Side-chain changes in a minibinder against a RatA family toxin

The site on this target, a type II toxin-antitoxin system RatA family toxin from a Gammaproteobacteria bacterium, posed a problem of mixed chemistry. Aliphatic and aromatic side chains lay among charged groups and exposed backbone, so a binder had to cover greasy surface without stranding polar atoms away from water.

Target sequence: MKEISRSALLPFSAKQMFDVVNDVALYQDYLPSCSRSEVIESSPEFMVARLTLTKAGVSQQFTTRNKLVDPQRIDLQLVEGPFTSLNGYWLFSQLGNDGCKTEMNLTFDFNSRMLNATFGKVFEQVADSLVEAFCDRAKVLYSND

Starting binder, 68 residues: MTKEQRQLAFVILLLMIINEKFGELIDKPEAKFEFGDVKITARRNGNTVTFTFEYEDEVRQVTLELEQ

Co-folded model of the target and the binder:
């Protein structure tokens, strides 16, 4: 089992960052290599989301069921994908009037020591890129010039 | 494709997304790449690339068709 944690202090509110991360239908418009992002089901308390990543003609798809506590938390659980197991969460903690601590945690496992070792290192870089991409998106949506 | 081969393909996909050096090396007829303790050898034949992963005493292989 591998665990990856990342956090960032961002000049956007917890609600703003929650909305950026939870607006899954828009991922395909701005996340690199996300060729399709779909909301399969949703309510105020949950979302079933399916993402397709594509690079150089190779595609992989995965589906999660997310539990939502707006604007503080998103819990993710794998429904279908190339993992043996995948779980995770996002936390959004309000800092004063203008800021947020955004935290991400992913826990995954594969039936292979090699795959766990490889994915662990890859996911560290993916996590950094993902947090940066959401921060950049928030700047587009919410920044004052 | 077996479950394990699908997982290997997913690793390659993520590597191509996050690592520009890896993407550049797989355009060659043969290239070797080390990622932590994992050694990856890519052998290209046209649009098809065979990736061999070596880790400790394990060897795994997957063949993918890439656009290029």
């Amino acid at each position: 089992m591998k665990e990856i944690s990342r956090s960032a202090l961002l000049p956007f509110s917890a609600k703003q960052m929650f909305d950026v991360v939870n607006d899954v239908a828009l991922y395909q418009d701005y996340l690199p290599s996300c060729s399709r992002s779909e909301v399969i089901e949703s309510s105020p308390e949950f979302m079933v989301a399916r993402l397709t990543l594509t690079k150089a003609g190779v595609s992989q798809q995965f589906t999660t069921r997310n539990k939502l506590v707006d604007p503080q938390r998103i819990d993710l659980q794998l429904v279908e994908g190339p993992f043996t197991s995948l779980n995770g969460y996002w936390l959004f903690s309000q800092l004063g009037n203008d800021g947020c601590k955004t935290e991400m945690n992913l826990t995954f496992d594969f039936n292979s020591r090699m795959l766990n070792a490889t994915f662990g290192k890859v996911f560290e870089q993916v996590a950094d890129s993902l947090v940066e991409a959401f921060c950049d998106r928030a700047k587009v949506l919410y920044s004052n010039d | 494709m077996t479950k394990e081969q699908r997982q290997l393909a997913f690793v390659i996909l993520l590597l191509m997304i996050i690592n520009e050096k890896f993407g550049e090396l797989i355009d060659k007829p043969e290239a070797k790449f080390e990622f932590g303790d994992v050694k990856i050898t890519a052998r290209r034949n046209g649009n098809t690339v065979t990736f061999t992963f070596e880790y400790e005493d394990e060897v795994r292989q997957v063949t993918l068709e890439l656009e290029q």

The binder met the site with its first helix and parts of a four-stranded sheet. Each mutant was made from, and compared with, the template, meaning the best binder up to that point. Every structure was computed, and every binding outcome was inferred from those models without any measurement.

1. Q7K was predicted to weaken binding. In the binder's helix, Gln7 had hydrogen-bonded to the backbone of target Pro82 and lain against Phe110 and Leu115. Lysine reached target Phe83 but gave up Phe110 and the hydrogen bond. A neutral amide probably suited this largely nonpolar spot better than a charge.

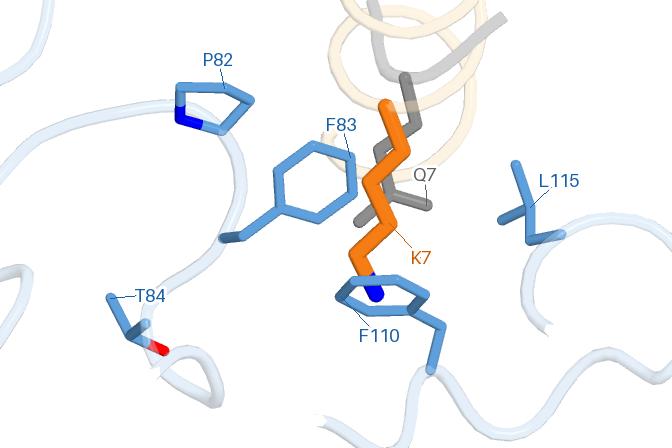
Q7K beside target Pro82, Phe83, Phe110 and Leu115, with the old side chain in gray, the new one in orange and target residues in blue. These views use one predicted model apiece and draw its polar contacts as dashes; the discussion ignores those that don't recur across predictions.

2. Predicted affinity decreased with L13H. The binder's Leu13, in the helix, had rested on target Leu53, Thr54, Lys55, Val58 and Gln60. Histidine kept these neighbors and added hydrogen bonds to the backbone of Lys55 and Val58, but the binder's Arg6 lost its polar links, including a salt bridge to target Glu80. The new bonds may not have repaid the cost of burying a polar ring.

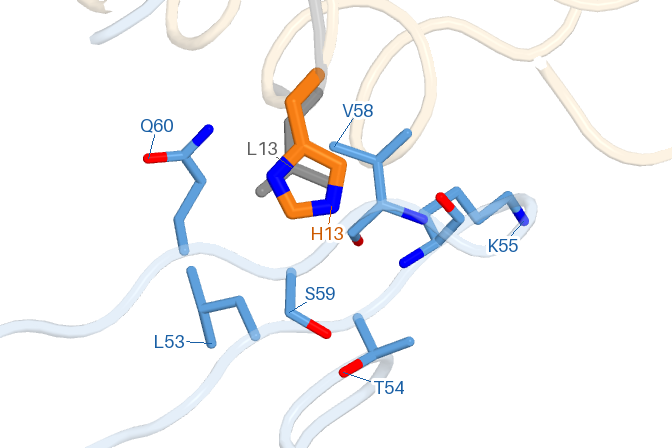
L13H with target Leu53, Lys55, Val58 and Gln60.

3. I18F was predicted to stabilize the complex. Further along the binder's helix, Ile18 had touched target Val122, Gln125 and Val126, whereas phenylalanine touched Val126 and Ser129. The longer, flat side chain plausibly fitted this part of the target helix more closely. This mutant became the template.

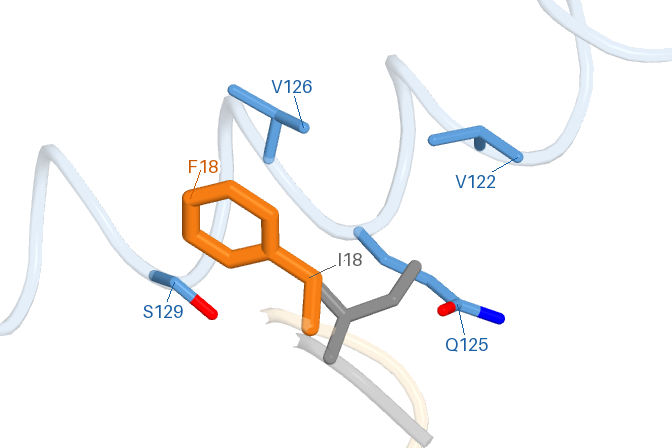
I18F with target Val122, Gln125, Val126 and Ser129.

4. With R6Q and L13A together, predicted binding was weaker. The binder's Arg6 had bonded to target Gln60, Gln61 and Glu80, while glutamine only grazed Pro82. Alanine at binder position 13 retained just Gln60 from leucine's broad footprint. Stripping nonpolar cover from target Leu53 and Val58 was a likely cost, though the two changes were not separated here.

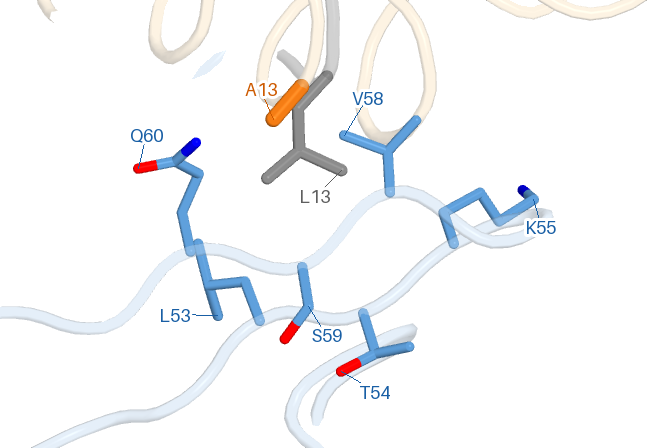
L13A with target Leu53, Lys55, Val58 and Gln60.

5. The helix changes M16Y and I17D were predicted to be deleterious as a pair. Tyrosine lost the contact that the binder's Met16 had made with target Val58. Aspartate gained a hydrogen bond to target Ser33 and a salt bridge to Lys55, but lacked isoleucine's contact with Leu53. A carboxylate is expensive to pull out of water, which may have cancelled those gains.

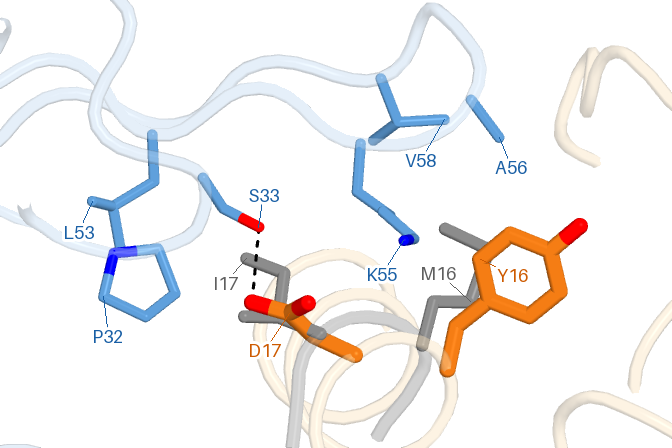
I17D and M16Y with target Ser33, Leu53, Lys55, Ala56 and Val58.

6. Predicted affinity increased with I17A and R60L. Alanine at binder position 17 let go of target Ser33 and Leu53 and kept Lys55, while the neighboring binder Phe18 now reached target Pro32. In the binder's fourth strand, leucine kept arginine's contact with target Met114 and added Leu115. A smaller residue may have let the helix settle, and leucine matched its greasy partners, but either could have supplied the gain. Both were carried forward.

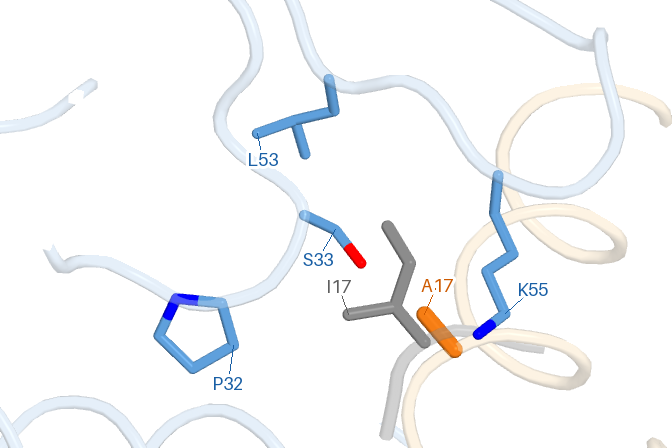
I17A with target Pro32, Ser33, Leu53 and Lys55.

7. E56I was predicted to be neutral. The binder's Glu56, in a loop, had formed a salt bridge with target Arg113, which isoleucine scarcely reached. Salt bridges open to solvent often contribute little, because water competes for both partners, and that may have applied here. The template kept its glutamate.

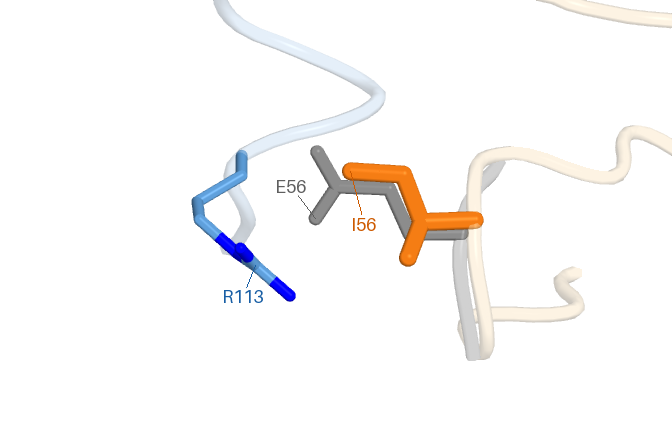
E56I with target Arg113.

8. Combining M16K with G36E was predicted to destabilize the complex. Lysine in the binder's helix stayed against target Lys55 and Ala56 but lost methionine's contact with Val58, and it put a positive charge beside another. Glutamate in the binder loop lay against target Lys121, which glycine had hardly touched, without forming a salt bridge. Neither new charge appeared to find a bonding partner.

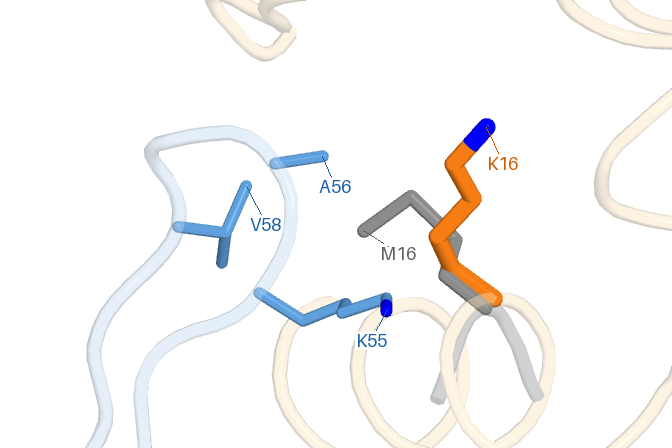
M16K with target Lys55, Ala56 and Val58.

9. R6Y with F53Q was predicted to weaken binding. Tyrosine at binder position 6 hydrogen-bonded to target Gln60 but surrendered arginine's bonds to Gln61 and Glu80. In the binder's third strand, glutamine stayed on target Met114, as Phe53 had, and added a hydrogen bond to Thr118. The binder's Val38 and Glu58 both lost interactions with Met114, suggesting a looser fit around that methionine.

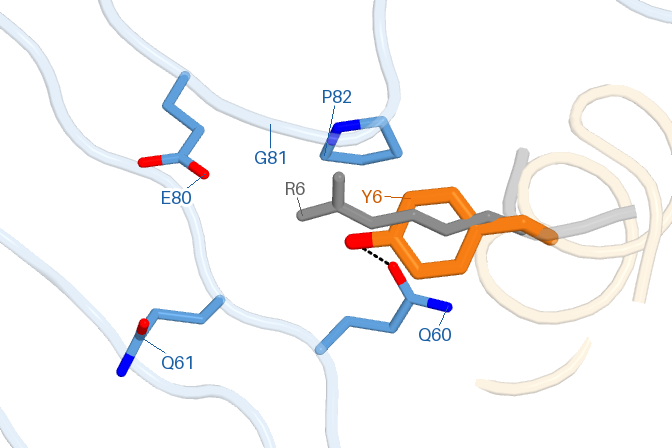
R6Y with target Gln60, Gln61, Glu80 and Pro82.

10. Predicted binding was weaker for V38Y plus L60M. In the binder's second strand, Val38 had lain on target Met114, whereas tyrosine lay on Ala117 and Thr118. Methionine at binder position 60 kept leucine's partners, target Met114 and Leu115. The bulky ring leaving Met114 was the more visible difference, though methionine's greater flexibility could also have cost something.

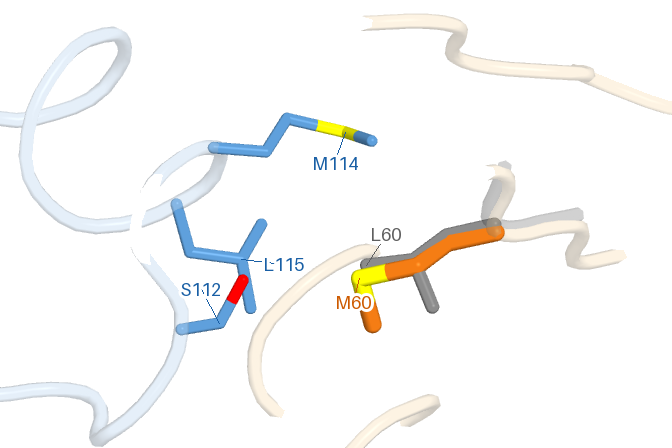
L60M with target Ser112, Met114 and Leu115.

11. F18Y and E58I together decreased predicted affinity. Tyrosine preserved the contacts of the binder's Phe18 and added a hydrogen bond to the backbone of target Pro32. In the binder's fourth strand, isoleucine remained beside target Arg113 and Met114 but could not reproduce the hydrogen bond from Glu58 to the Met114 backbone. That loss may have outweighed the new bond, or the hydroxyl may itself have been costly to bury.

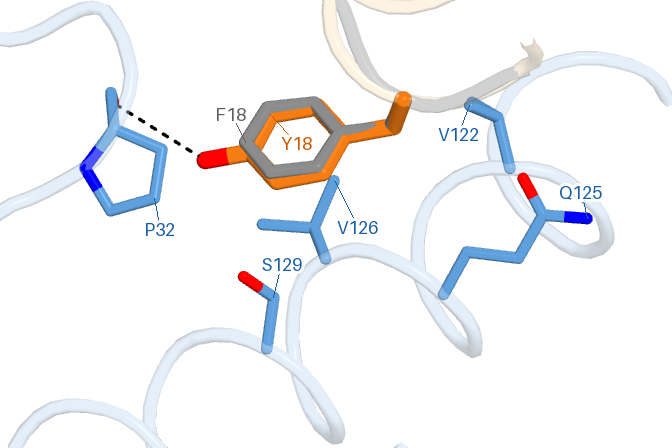
F18Y with target Pro32, Val126 and Ser129.

12. The pair F10A and E58F was predicted to be deleterious. From the binder's helix, Phe10 had reached target Gln60, Pro82, Phe83, Phe110 and Phe119, and alanine fell short of the last two. Phenylalanine at binder position 58 forfeited the hydrogen bond to the backbone of target Met114. The binder's Arg6 also lost its salt bridge, so several losses could have contributed.

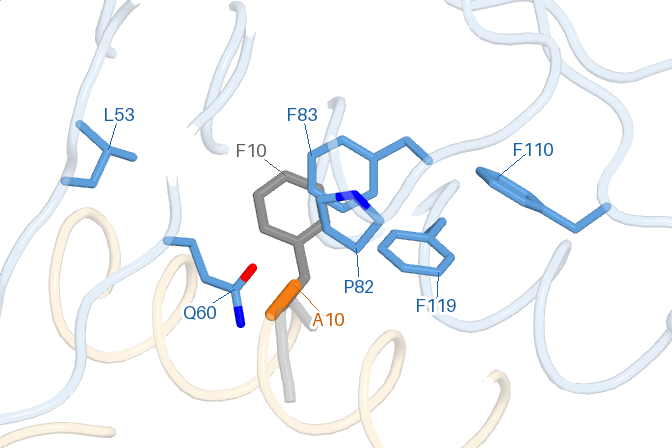
F10A with target Gln60, Pro82, Phe83, Phe110 and Phe119.

13. R6Q with G36A was predicted to strengthen binding. Binder position 6 gave up its bonds to target Gln61 and Glu80, leaving a backbone hydrogen bond to Gln60, while the binder's Gln7 regained the bond to the Pro82 backbone that it had lost in mutant 6. Alanine at position 36 set a methyl group against target Ala117 and Lys121 and may have stiffened the binder's loop. The credit could not be divided, but the Glu80 salt bridge appeared dispensable. This mutant became the template.

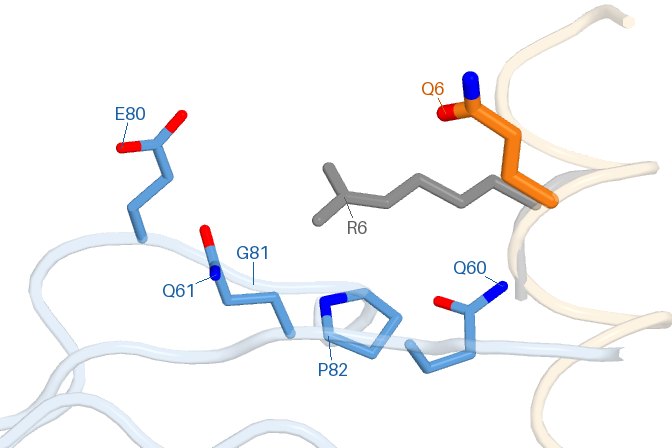
R6Q with target Gln60, Gln61, Glu80 and Pro82.

14. Predicted affinity fell with A17I and E54D. Restoring isoleucine to the binder's helix recovered contact with target Ser33, but the binder's Met16 came off target Lys55 and Gln6 lost its bond to Gln60. Binder position 54, in the third strand, only brushed target Met114 with either acid. Together with mutant 6, this pointed toward a small residue at position 17, although both comparisons involved a second change.

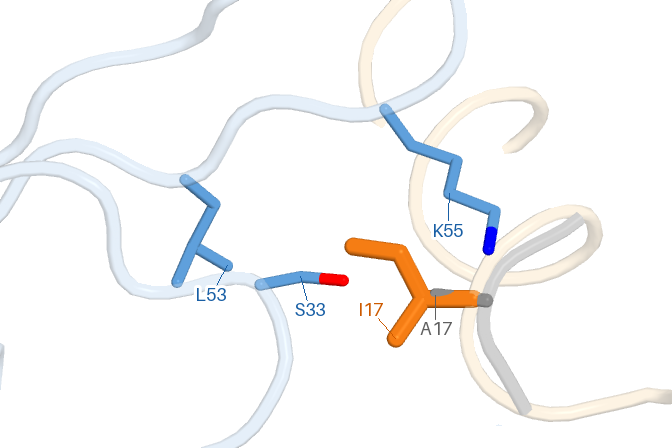
A17I with target Ser33, Leu53 and Lys55.

15. F53N was predicted to destabilize the complex. Asparagine in the binder's sheet still touched target Met114, so the identity of its partner did not explain the result. A small polar amide presumably covered methionine less well than an aromatic ring, or supported the binder's own fold less well. Either reading also fitted glutamine in mutant 9.

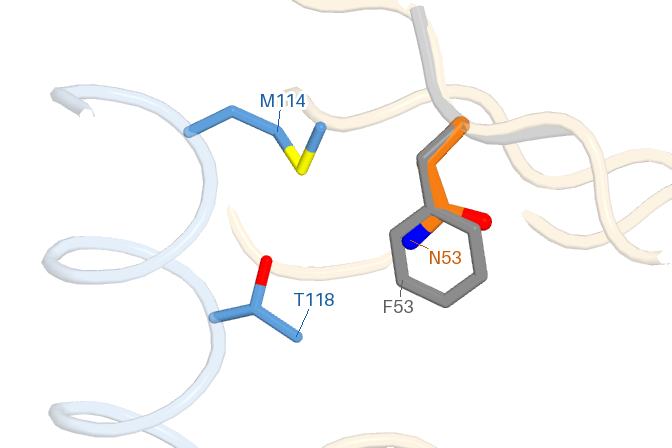
F53N with target Met114 and Thr118.

16. With L8R and L64Q, predicted binding was far weaker. Arginine replaced the binder's helical Leu8 against target Leu115, and glutamine in the fourth strand all but lost the contact that Leu64 had made with target Val58. The binder's Glu58 also came away from target Met114. Trading hydrophobic side chains for polar ones at separate parts of the interface probably underlay the large drop, in unknown shares.

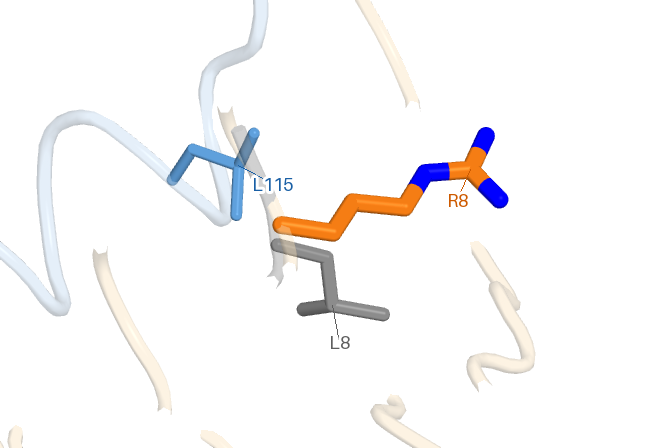
L8R with target Leu115.

17. V38Q was predicted to weaken binding. Glutamine, like valine, touched target Met114, but the binder's Ala36 lost target Ala117 and its Tyr55 lost Arg113. Valine is compact, nonpolar and well suited to a strand, so the longer amide may have unsettled this face of the sheet, as tyrosine may have done in mutant 10.

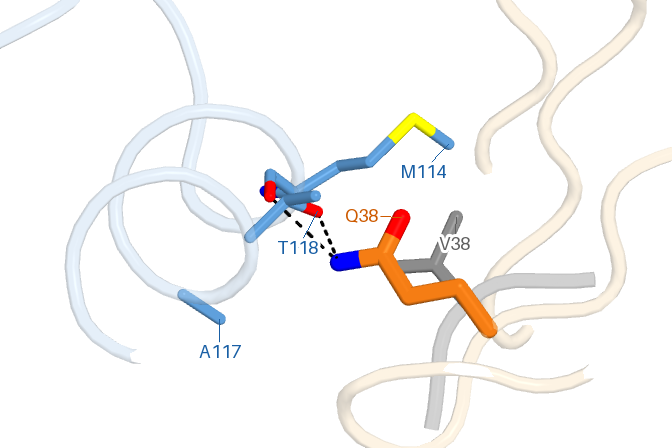
V38Q with target Met114, Ala117 and Thr118.

18. F10A on its own caused a large decrease in predicted affinity. In this template the binder's Phe10 had lain among target Gln60, Phe62, Pro82, Phe83, Phe110 and Phe119. Alanine kept only Pro82 and Phe110, the binder shifted on the target, and its Gln6 and Gln7 lost their hydrogen bonds to Gln60 and Pro82. The ring appeared to anchor the helix in an aromatic pocket that a methyl group could not fill.

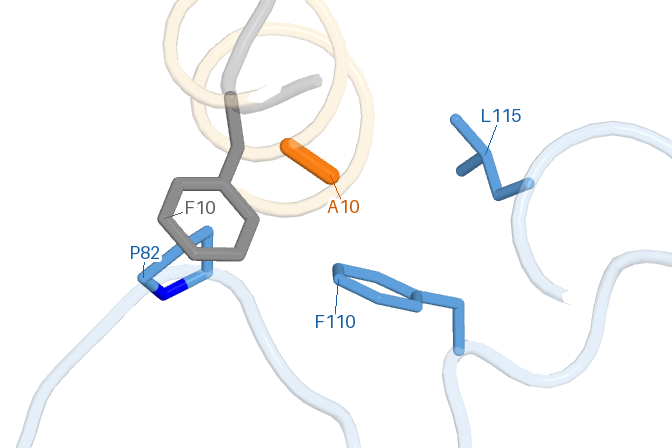
F10A with target Pro82, Phe110 and Leu115, the old binder laid onto the new pose.

The best design was mutant 13, which carried R6Q, I17A, I18F, G36A and R60L. Its predicted binding was far stronger than that of the starting binder, and its interface was modelled with confidence.

Final sequence: MTKEQQQLAFVILLLMAFNEKFGELIDKPEAKFEFADVKITARRNGNTVTFTFEYEDEVLQVTLELEQ

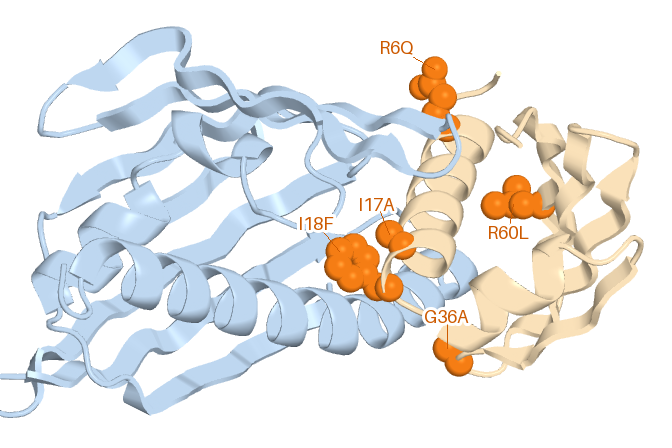
The whole final complex, with the target in pale blue, the binder in pale orange and side chains that differ from the start as orange spheres.

The predictions favored a hydrophobic helix face with an aromatic ring at binder position 10, among the target's phenylalanines, and another at 18, against target Val126 and Ser129. They favored leucine at binder position 13, over target Leu53 and Val58, and neutral glutamine at 7, beside the target's Pro82 backbone. On the sheet, the binder's Val38 and Phe53 were preferred around target Met114.

Evidence from paired changes was less direct. It favored small residues at binder positions 17 and 36, methionine at 16, leucine at 8, 60 and 64, and a hydrogen-bond acceptor at 58 for the backbone of target Met114.

The predictions argued against shrinking the aromatic anchor, placing charges or amides on the hydrophobic patches, and trading nonpolar fit for extra hydrogen bonds. Salt bridges from binder positions 6 and 56 appeared optional, and close nonpolar contact seemed to be what this target rewarded most.